Biochemist: Which surface of the target, a cupin domain-containing protein from Aquificota, does this antibody Fv cover?

The target sequence is MIIKPDITKFSDEKVLTELIISVNEFRLVHFYLKTGQKVNLHASKSHVLTTVLVGKGKFFIDNEENFEILNTGQSIYYKPQQPHGFEALEDMIVQAIISPNPQQKLSL

The starting binder is VH: QVQLVQSGAEVKKPGSSVKVSCKASGGTFSNFDINWVRQAPGQGLEWMGGIMVKYDIKNYAQKFQGRVTITADKSTSTAYMELSSLRSEDTAVYYCARNGDPDDPSSNYLAVWGQGTTVTVSS VL: QSVLTQPPSASGTPGQRVTISCSGSSSNIEFNDVNWYQQLPGTAPKLLIYDNNKRPSGVPDRFSGSKSGTSASLAISGLQSEDEADYYCAAYEEFSGTTVFGGGIKLTVL

The predicted pose of the binder on its target:
């Protein structure tokens, strides 16, 4: 499976998300942010690795006052339960790998 | 068991503000996610916002952004929701609710609900 | 309107199986677990189904949930008169930190 971002998928109204892979071991998600759009601070029980595929953005660490600016090709790792989010400084495509898949469920 | 007890009913004039309290008993309050959901007469449930108490992370529904403020006081195990610039359309029952498992950040279901607080906005 | 779409009403007779639908999107139902709430007249909502298909203690096994893609379903088998209530689906939108509800569905037991 070849994975390529679709540079035409941006929305003026909201951040678009696309689930690319969902298996027990991980999820792979693409985020499409127009300049100024933001994925708000949140936390995951899983490890989160984000990579800028296209563009540039602020990547929040624990709070919005603590951030790194990432360019195309750069990645940032968030450990489990670490608050994180990101804001586009220019039209930006982010790939997130979330491991293990947080939707793992026990039967019953 | 964990319980959520809300403040009593309020009657307010248009243009004023209301602040509803939600006191938790049982469990570790700092691990709670507290959500605020309202229901106008004859209407469905409407999520207003929530707070992850541990991180002091607040998220609001776009409709209420700028009018709602959600806070928590760890020393009293109490969450608050303040809605400003009240209108007659804000007449509703306001519920607080807690996530199901405070030790699991993926626990996003609302397992424990307060009794509701009726807010009436009339001149 | 509501972010998640539910039909406004459904009906059934005692003993019947009814299925209540809920439609959303990739940002909510597909990526996140779906929860269901029952609201009896004059009461606070009560958790009925969590994590798509799990029942809290005290909820009968005749209530079941399922999810496929961007859609979720609540099924009630052996319908009883006390099941007459409003039913809401809900999902977390993980990447905005928000919860979205369906508009609710009034179930009438004839």
């Amino acid at each position: 499976m070849i994975i390529k971002p679709d540079i035409t998928k941006f929305s003026d109204e909201k951040v678009l998300t696309e689930l690319i892979i969902s298996v027990n071991e991980f999820r792979l998600v693409h985020f499409y942010l127009k300049t100024g759009q933001k994925v708000n601070l949140h936390a995951s029980k899983s490890h989160v690795l984000t990579t800028v595929l296209v563009g540039k953005g602020k990547f929040f660490i624990d709070n919005e006052e603590n951030f790194e600016i990432l360019n195309t090709g750069q990645s940032i790792y968030y450990k489990p339960q670490q608050p994180h989010g990101f804001e586009a400084l220019e039209d930006m495509i982010v790939q997130a790998i979330i491991s293990p898949n947080p939707q793992q469920k026990l039967s019953l | 068991q964990v319980q959520l007890v809300q403040s009593g009913a309020e009657v307010k004039k248009p243009g004023s503000s209301v602040k509803v309290s939600c006191k938790a008993s049982g469990g570790t309050f700092s691990n709670f996610d507290i959500n605020w959901v309202r229901q106008a007469p004859g209407q469905g449930l409407e999520w207003m916002g929530g707070i992850m108490v541990k991180y002091d992370i607040k998220n609001y529904a776009q409709k209420f952004q700028g009018r709602v403020t959600i806070t928590a006081d760890k020393s009293t195990s109490t969450a608050y929701m303040e809605l400003s610039s009240l209108r007659s359309e804000d007449t509703a029952v306001y519920y607080c609710a807690r996530n199901g498992d405070p030790d699991d950040p993926s626990s996003n279901y609302l397992a424990v609900w307060g009794q509701g607080t009726t807010v009436t906005v009339s001149s | 309107q509501s972010v998640l779409t539910q039909p406004p009403s459904a009906s059934g007779t005692p003993g019947q199986r009814v299925t209540i639908s809920c439609s959303g999107s990739s940002s909510n139902i597909e990526f996140n677990d779906v929860n269901w709430y029952q609201q009896l007249p004059g009461t606070a909502p009560k958790l009925l189904i969590y994590d798509n298909n799990k029942r809290p203690s005290g909820v009968p096994d005749r209530f079941s949930g399922s999810k496929s893609g961007t859609s979720a379903s609540l099924a009630i088998s052996g319908l009883q008169s006390e099941d007459e209530a409003d039913y809401y689906c809900a999902a977390y939108e993980e990447f905005s930190g928000t919860t979205v509800f369906g508009g609710g569905i009034k179930l009438t037991v004839l």

Structural biologist: It covers a strand surface that includes Thr17, Leu19, Arg27 and Phe31, and loops carrying Asn40 to Lys45, Gln81 and Pro83. Target residues have no prefix, while H: and L: mark the binder's heavy and light chains, each numbered sequentially. All structures and outcomes here are computed predictions, plausible but not verified by measurement.

Biochemist: How does L:Phe95Tyr, in CDR-L3, compare with the start?

Structural biologist: It probably matches it. Both rings rest against Thr17 and Phe31, with tyrosine touching Val39 in place of Ile98, so the hydroxyl seems tolerated. The start remains the parent sequence, the best so far, on which each design builds.

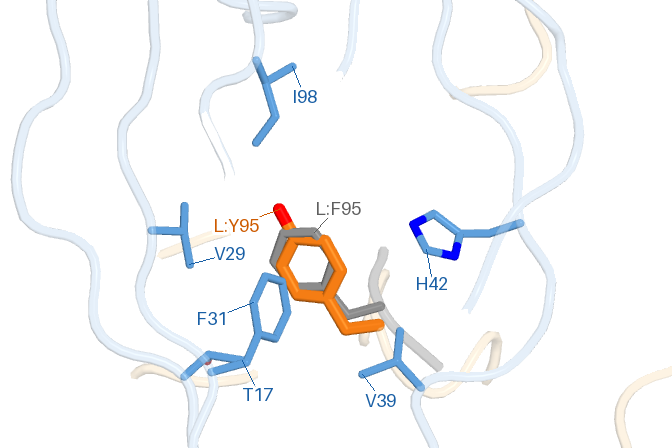
L:Phe95Tyr, with the old side chain gray, the new one orange, and target residues including Thr17, Phe31, Val39 and Ile98 blue. Throughout, dashed lines are the polar contacts of just the one model drawn; some don't hold up in repeat predictions, and the text doesn't count them.

Biochemist: Following L:Phe31Met, in CDR-L1, how does binding compare?

Structural biologist: It is predicted to bind worse, so the parent stays. The phenylalanine lies against Thr17, Glu18 and Leu19, and its backbone hydrogen-bonds to Arg27. The variant cannot be placed reliably, so lost ring packing is only a possible explanation.

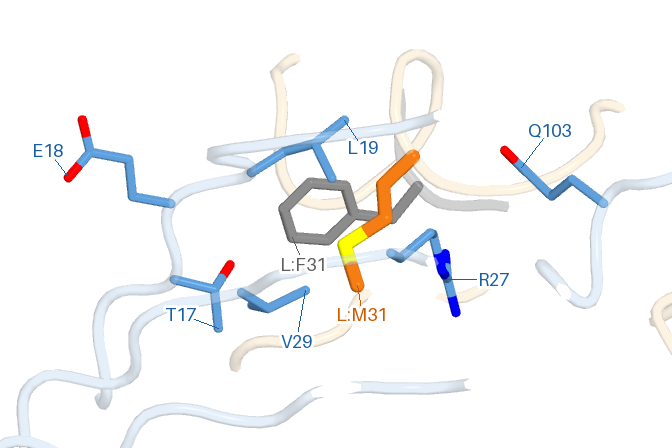
L:Phe31Met, laid onto the parent's pose, near Thr17, Glu18, Leu19 and Arg27.

Biochemist: What is the effect of combining H:Ser106Leu, L:Phe31Met and L:Phe95Tyr?

Structural biologist: Favourable: predicted binding improves, and this becomes the parent sequence. In CDR-H3, serine only grazes Lys45, whereas leucine lies along Ala43, Ser44 and Lys45. L:Met31 meets Leu19 and Val29 and keeps the backbone bond to Arg27. L:Tyr95 hydrogen-bonds to Arg27, contacts Phe31, Val39 and His42, and pairs backbones with Asn40. This design alone cannot apportion the credit.

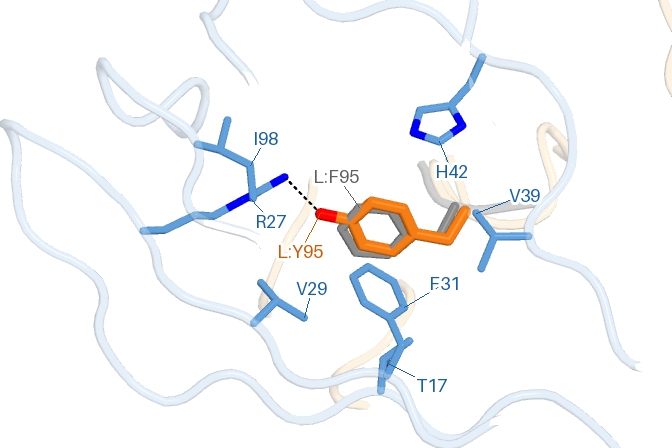
L:Phe95Tyr within the triple replacement, near Arg27, Phe31, Val39 and His42.

Biochemist: How would binding shift with L:Tyr95Ile?

Structural biologist: It would likely weaken greatly, so tyrosine stays. No dependable pose emerges, but a branched aliphatic side chain presumably cannot reproduce the ring's fit against Phe31.

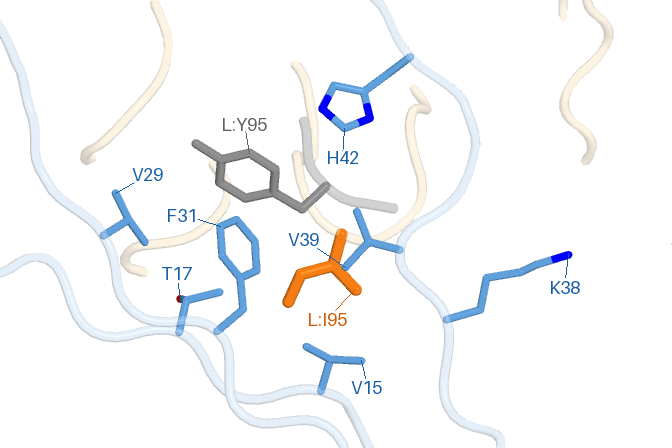
L:Tyr95Ile near Thr17, Phe31, Val39 and His42.

Biochemist: Is binding preserved, improved or reduced by H:Lys54Ser, in CDR-H2?

Structural biologist: Sharply reduced in the prediction, so lysine is kept. It only brushes Gln81, and the variant's pose is uncertain, so the contacts do not explain the loss.

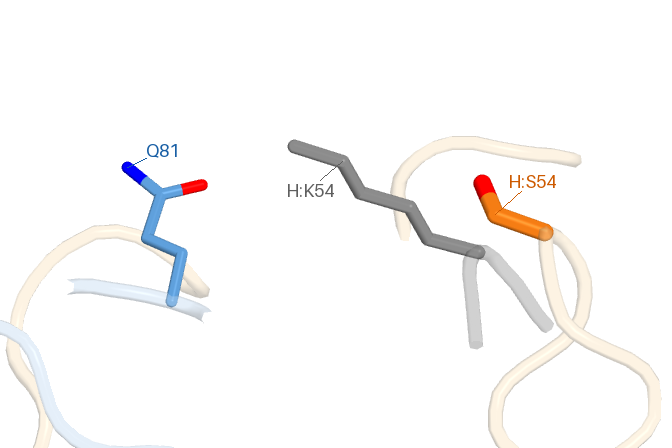
H:Lys54Ser, laid onto the parent's pose, beside Gln81.

Biochemist: How does H:Ile57Leu, in the same loop, fare?

Structural biologist: It probably falls far short of the parent and is dropped. Isoleucine sits against Leu41 and Pro83, while the leucine design has no trustworthy placement. Both are hydrophobic, which suggests that the position of the branch matters.

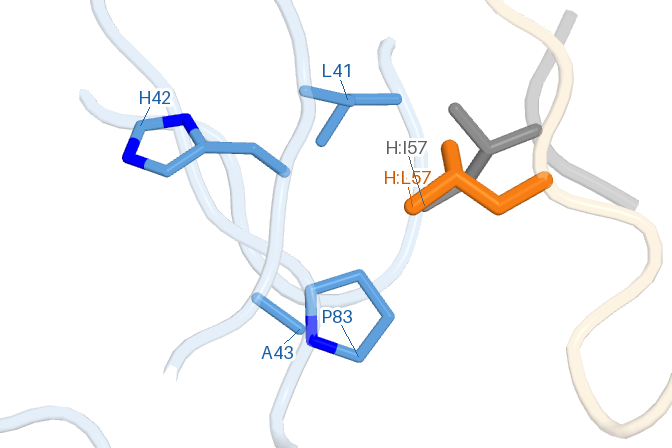
H:Ile57Leu near Leu41, His42, Ala43 and Pro83.

Biochemist: How does binding compare after H:Pro102Asp, H:Ser107Thr and L:Met31Leu?

Structural biologist: It is modelled as comparable, and the parent stands. In CDR-H3, neither residue at H:102 holds a stable contact, and H:Thr107 adds only a faint touch on Lys45. L:Leu31 retains Leu19 and the Arg27 backbone bond but loses Val29, so leucine seems acceptable in this company.

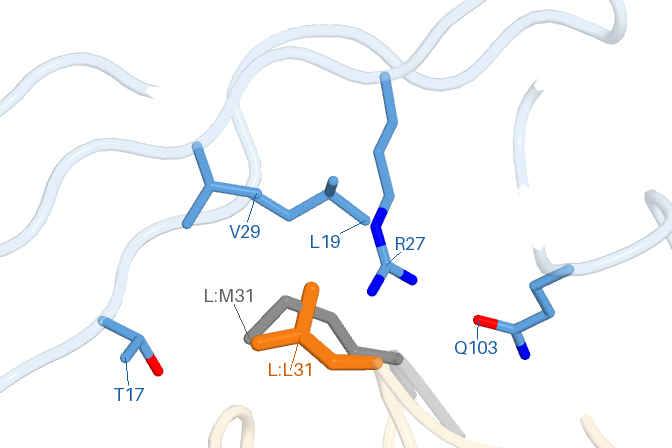
L:Met31Leu near Leu19, Arg27 and Val29.

Biochemist: What is the effect of L:Asp51Ser, L:Asn53Tyr and L:Tyr95Leu together?

Structural biologist: Very unfavourable: predicted binding suffers badly, and none is kept. The two original CDR-L2 residues make no lasting target contact, so losing the L:Tyr95 ring is the natural suspect. With three replacements and no reliable pose, that remains an inference.

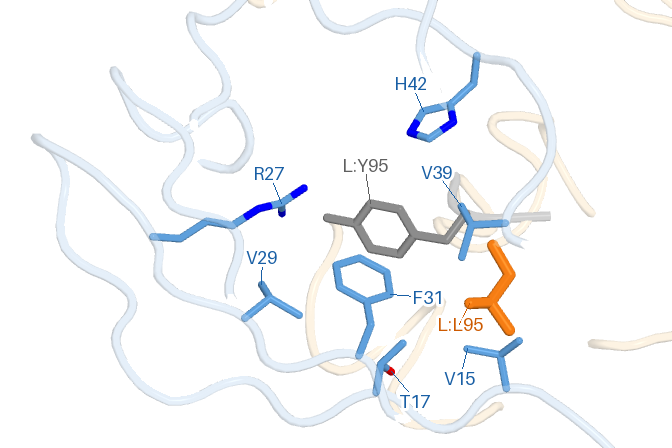
L:Tyr95Leu near Arg27, Phe31, Val39 and His42.

Biochemist: How would binding shift with H:Tyr55Ser, in CDR-H2?

Structural biologist: It would likely weaken a great deal, so tyrosine remains. It covers Ala43, Gln81 and Pro83 and hydrogen-bonds to Gln81. The variant's placement is unresolved, but serine is probably too small to span that patch.

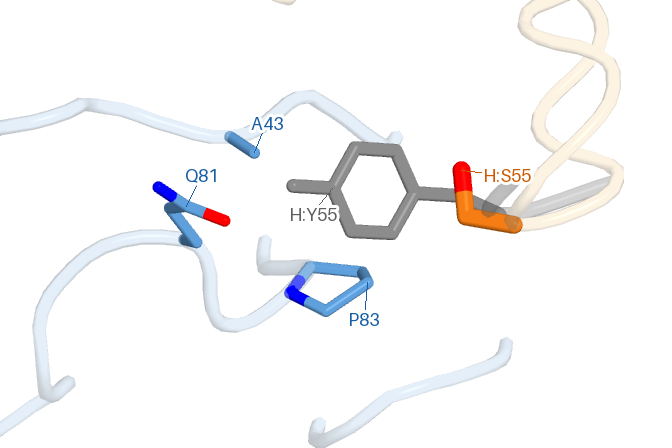
H:Tyr55Ser near Ala43, Gln81 and Pro83.

Biochemist: Is binding preserved, improved or reduced by H:Asn108His, in CDR-H3?

Structural biologist: Improved, by prediction, and histidine joins the parent sequence. Neither residue steadily touches the target, so the contacts offer no explanation.

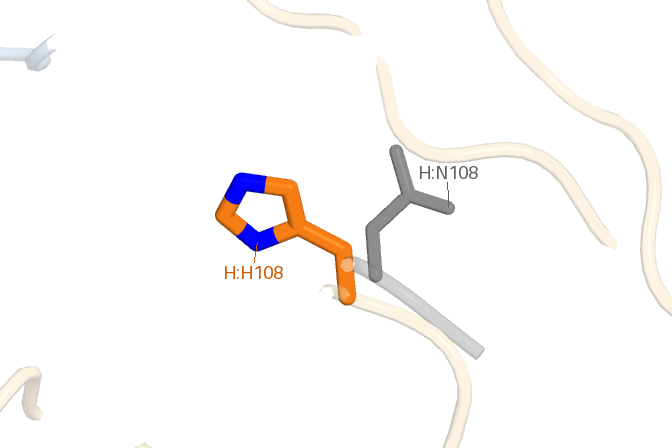
H:Asn108His, with no target residue close enough to draw.

Biochemist: How does L:Asp33Asn, in CDR-L1, compare with that parent?

Structural biologist: It probably outperforms it, and is carried forward. Both residues hydrogen-bond to Gln103, and nearby L:Met31 now also leans on Arg27. A neutral amide may be easier to bury here than a carboxylate.

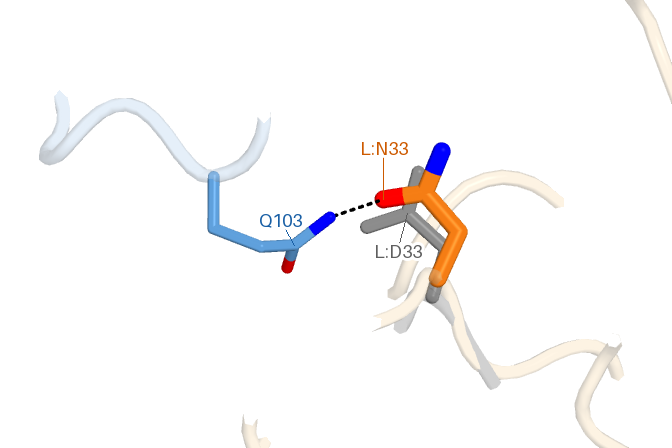
L:Asp33Asn beside Gln103.

Biochemist: Following L:Tyr95His, how does binding compare?

Structural biologist: It is predicted to bind far worse, so tyrosine stays. Histidine keeps Phe31 and gains Thr17 and a backbone bond to Asn40, but loses His42 and the hydrogen bond to Arg27. L:Met31 also stops packing against Arg27. Since phenylalanine matches tyrosine in the starting background, the smaller, more polar ring may matter more than the missing hydroxyl.

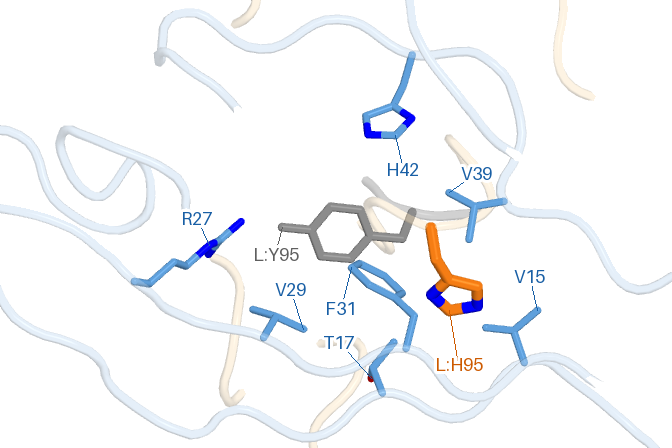
L:Tyr95His near Thr17, Arg27, Phe31 and His42.

Biochemist: What is the effect of H:Leu106Ser?

Structural biologist: Strongly unfavourable: modelled binding suffers, and leucine is retained. Leucine covers Ala43, Ser44, Lys45 and Gln81, whereas serine merely skims Ala43, Lys45 and the target's Pro102. H:Pro105 picks up Ala43 and Ser44, and H:Asp103 gains a backbone bond to Gln81, apparently without compensating. This reversal isolates the leucine, whose nonpolar bulk probably fills the space against these loops.

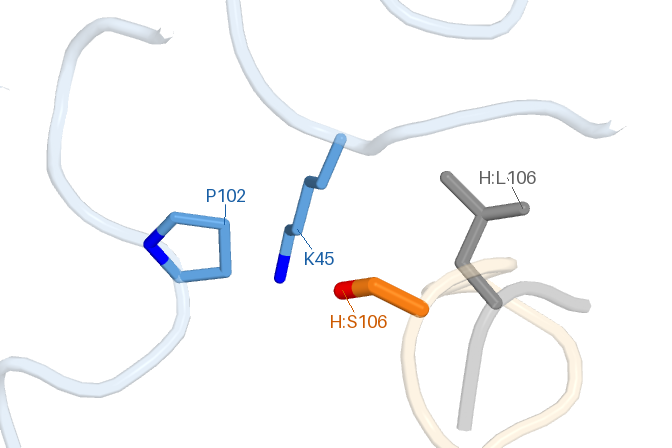
H:Leu106Ser, with the parent laid onto the new pose, near the target's Lys45 and Pro102.

Biochemist: How would binding shift with L:Met31Tyr?

Structural biologist: It would likely weaken markedly, so methionine stays. Tyrosine lies over Thr17, Glu18 and Leu19, as the starting phenylalanine does, keeps the Arg27 backbone bond and adds a hydrogen bond to Leu19's backbone. However, it gives up methionine's packing against Arg27 and Val29, which may be worth more in this parent.

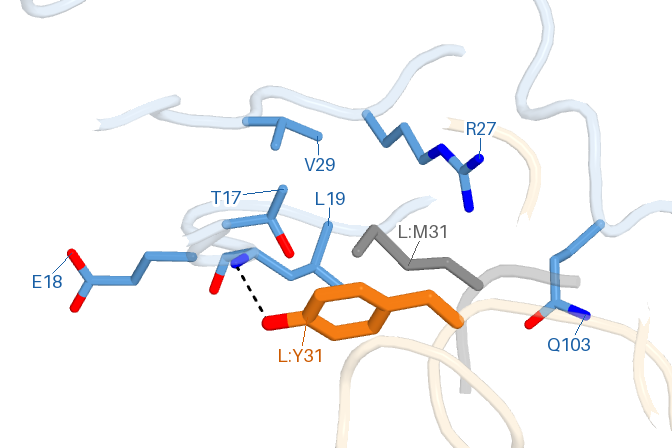
L:Met31Tyr near Thr17, Glu18, Leu19, Arg27 and Val29.

Biochemist: Is binding preserved, improved or reduced by L:Ser27Thr, in CDR-L1?

Structural biologist: Preserved, as computed, and the parent is unchanged. Threonine settles against Thr17, which serine hardly reaches, and L:Tyr95 also meets Thr17. That extra contact seems to add little.

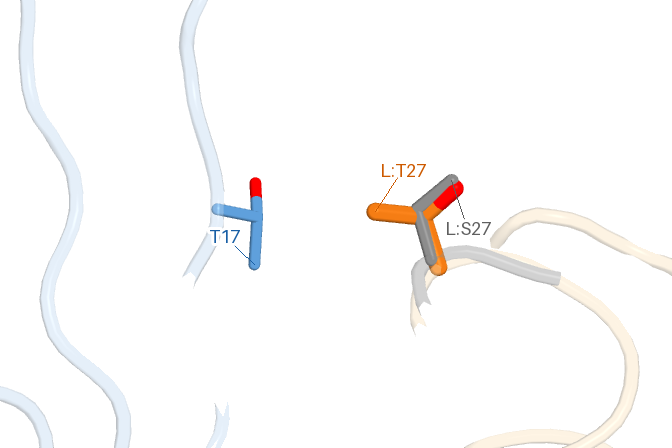
L:Ser27Thr beside Thr17.

Biochemist: How does a design with H:Tyr55Leu, L:Met31Trp and L:Tyr95Trp fare?

Structural biologist: It probably underperforms the parent by a wide margin and is set aside. H:Leu55 loses the bond to Gln81's backbone and only grazes Ala43, Gln81 and Pro83. L:Trp31 keeps methionine's contacts and adds Thr17. L:Trp95 spreads over Val15, Thr17, Phe31 and Val39 and makes a backbone bond to His42, but loses the Arg27 hydrogen bond. No single replacement can be blamed.

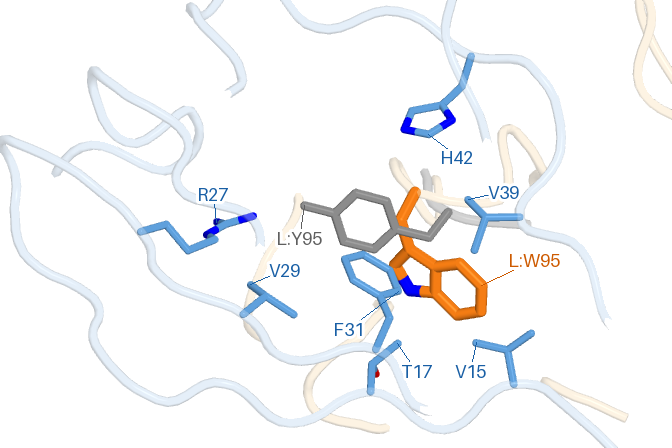
L:Tyr95Trp near Val15, Thr17, Arg27, Phe31 and Val39.

Biochemist: Which design ranks highest overall?

Structural biologist: The one carrying H:Ser106Leu, H:Asn108His, L:Phe31Met, L:Asp33Asn and L:Phe95Tyr. It is predicted to bind far better than the start, with a confidently modelled interface.

Its sequence is VH: QVQLVQSGAEVKKPGSSVKVSCKASGGTFSNFDINWVRQAPGQGLEWMGGIMVKYDIKNYAQKFQGRVTITADKSTSTAYMELSSLRSEDTAVYYCARNGDPDDPLSHYLAVWGQGTTVTVSS VL: QSVLTQPPSASGTPGQRVTISCSGSSSNIEMNNVNWYQQLPGTAPKLLIYDNNKRPSGVPDRFSGSKSGTSASLAISGLQSEDEADYYCAAYEEYSGTTVFGGGIKLTVL

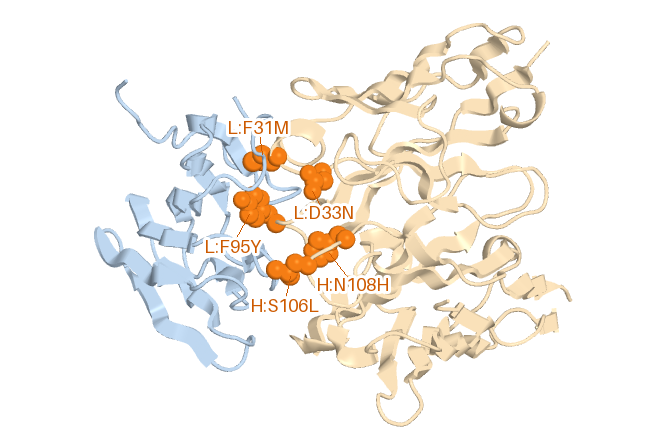
The whole final complex, with the target pale blue, the binder pale orange and side chains that differ from the start as orange spheres.

Biochemist: What does this target want from a binder?

Structural biologist: On the loop side, the predictions favour leucine at H:106 along Ala43 to Lys45, tyrosine at H:55 against Gln81 and Pro83, and isoleucine at H:57 against Leu41 and Pro83. Toward the strands, they favour a six-membered aromatic ring at L:95 against Phe31, with tyrosine also reaching Arg27. Flexible, nonpolar methionine suits L:31 when H:Leu106 and L:Tyr95 are present, though not on its own.

They also prefer neutral asparagine at L:33 beside Gln103, and H:Lys54 and H:His108 for reasons the contacts leave open. Salt bridges from L:Glu94 to Arg27 and H:Asp104 to Lys45 appear in the model, but no replacement tests them.

They argue against serine at H:54, H:55 or H:106, leucine at H:57, isoleucine or histidine at L:95, and tyrosine at L:31.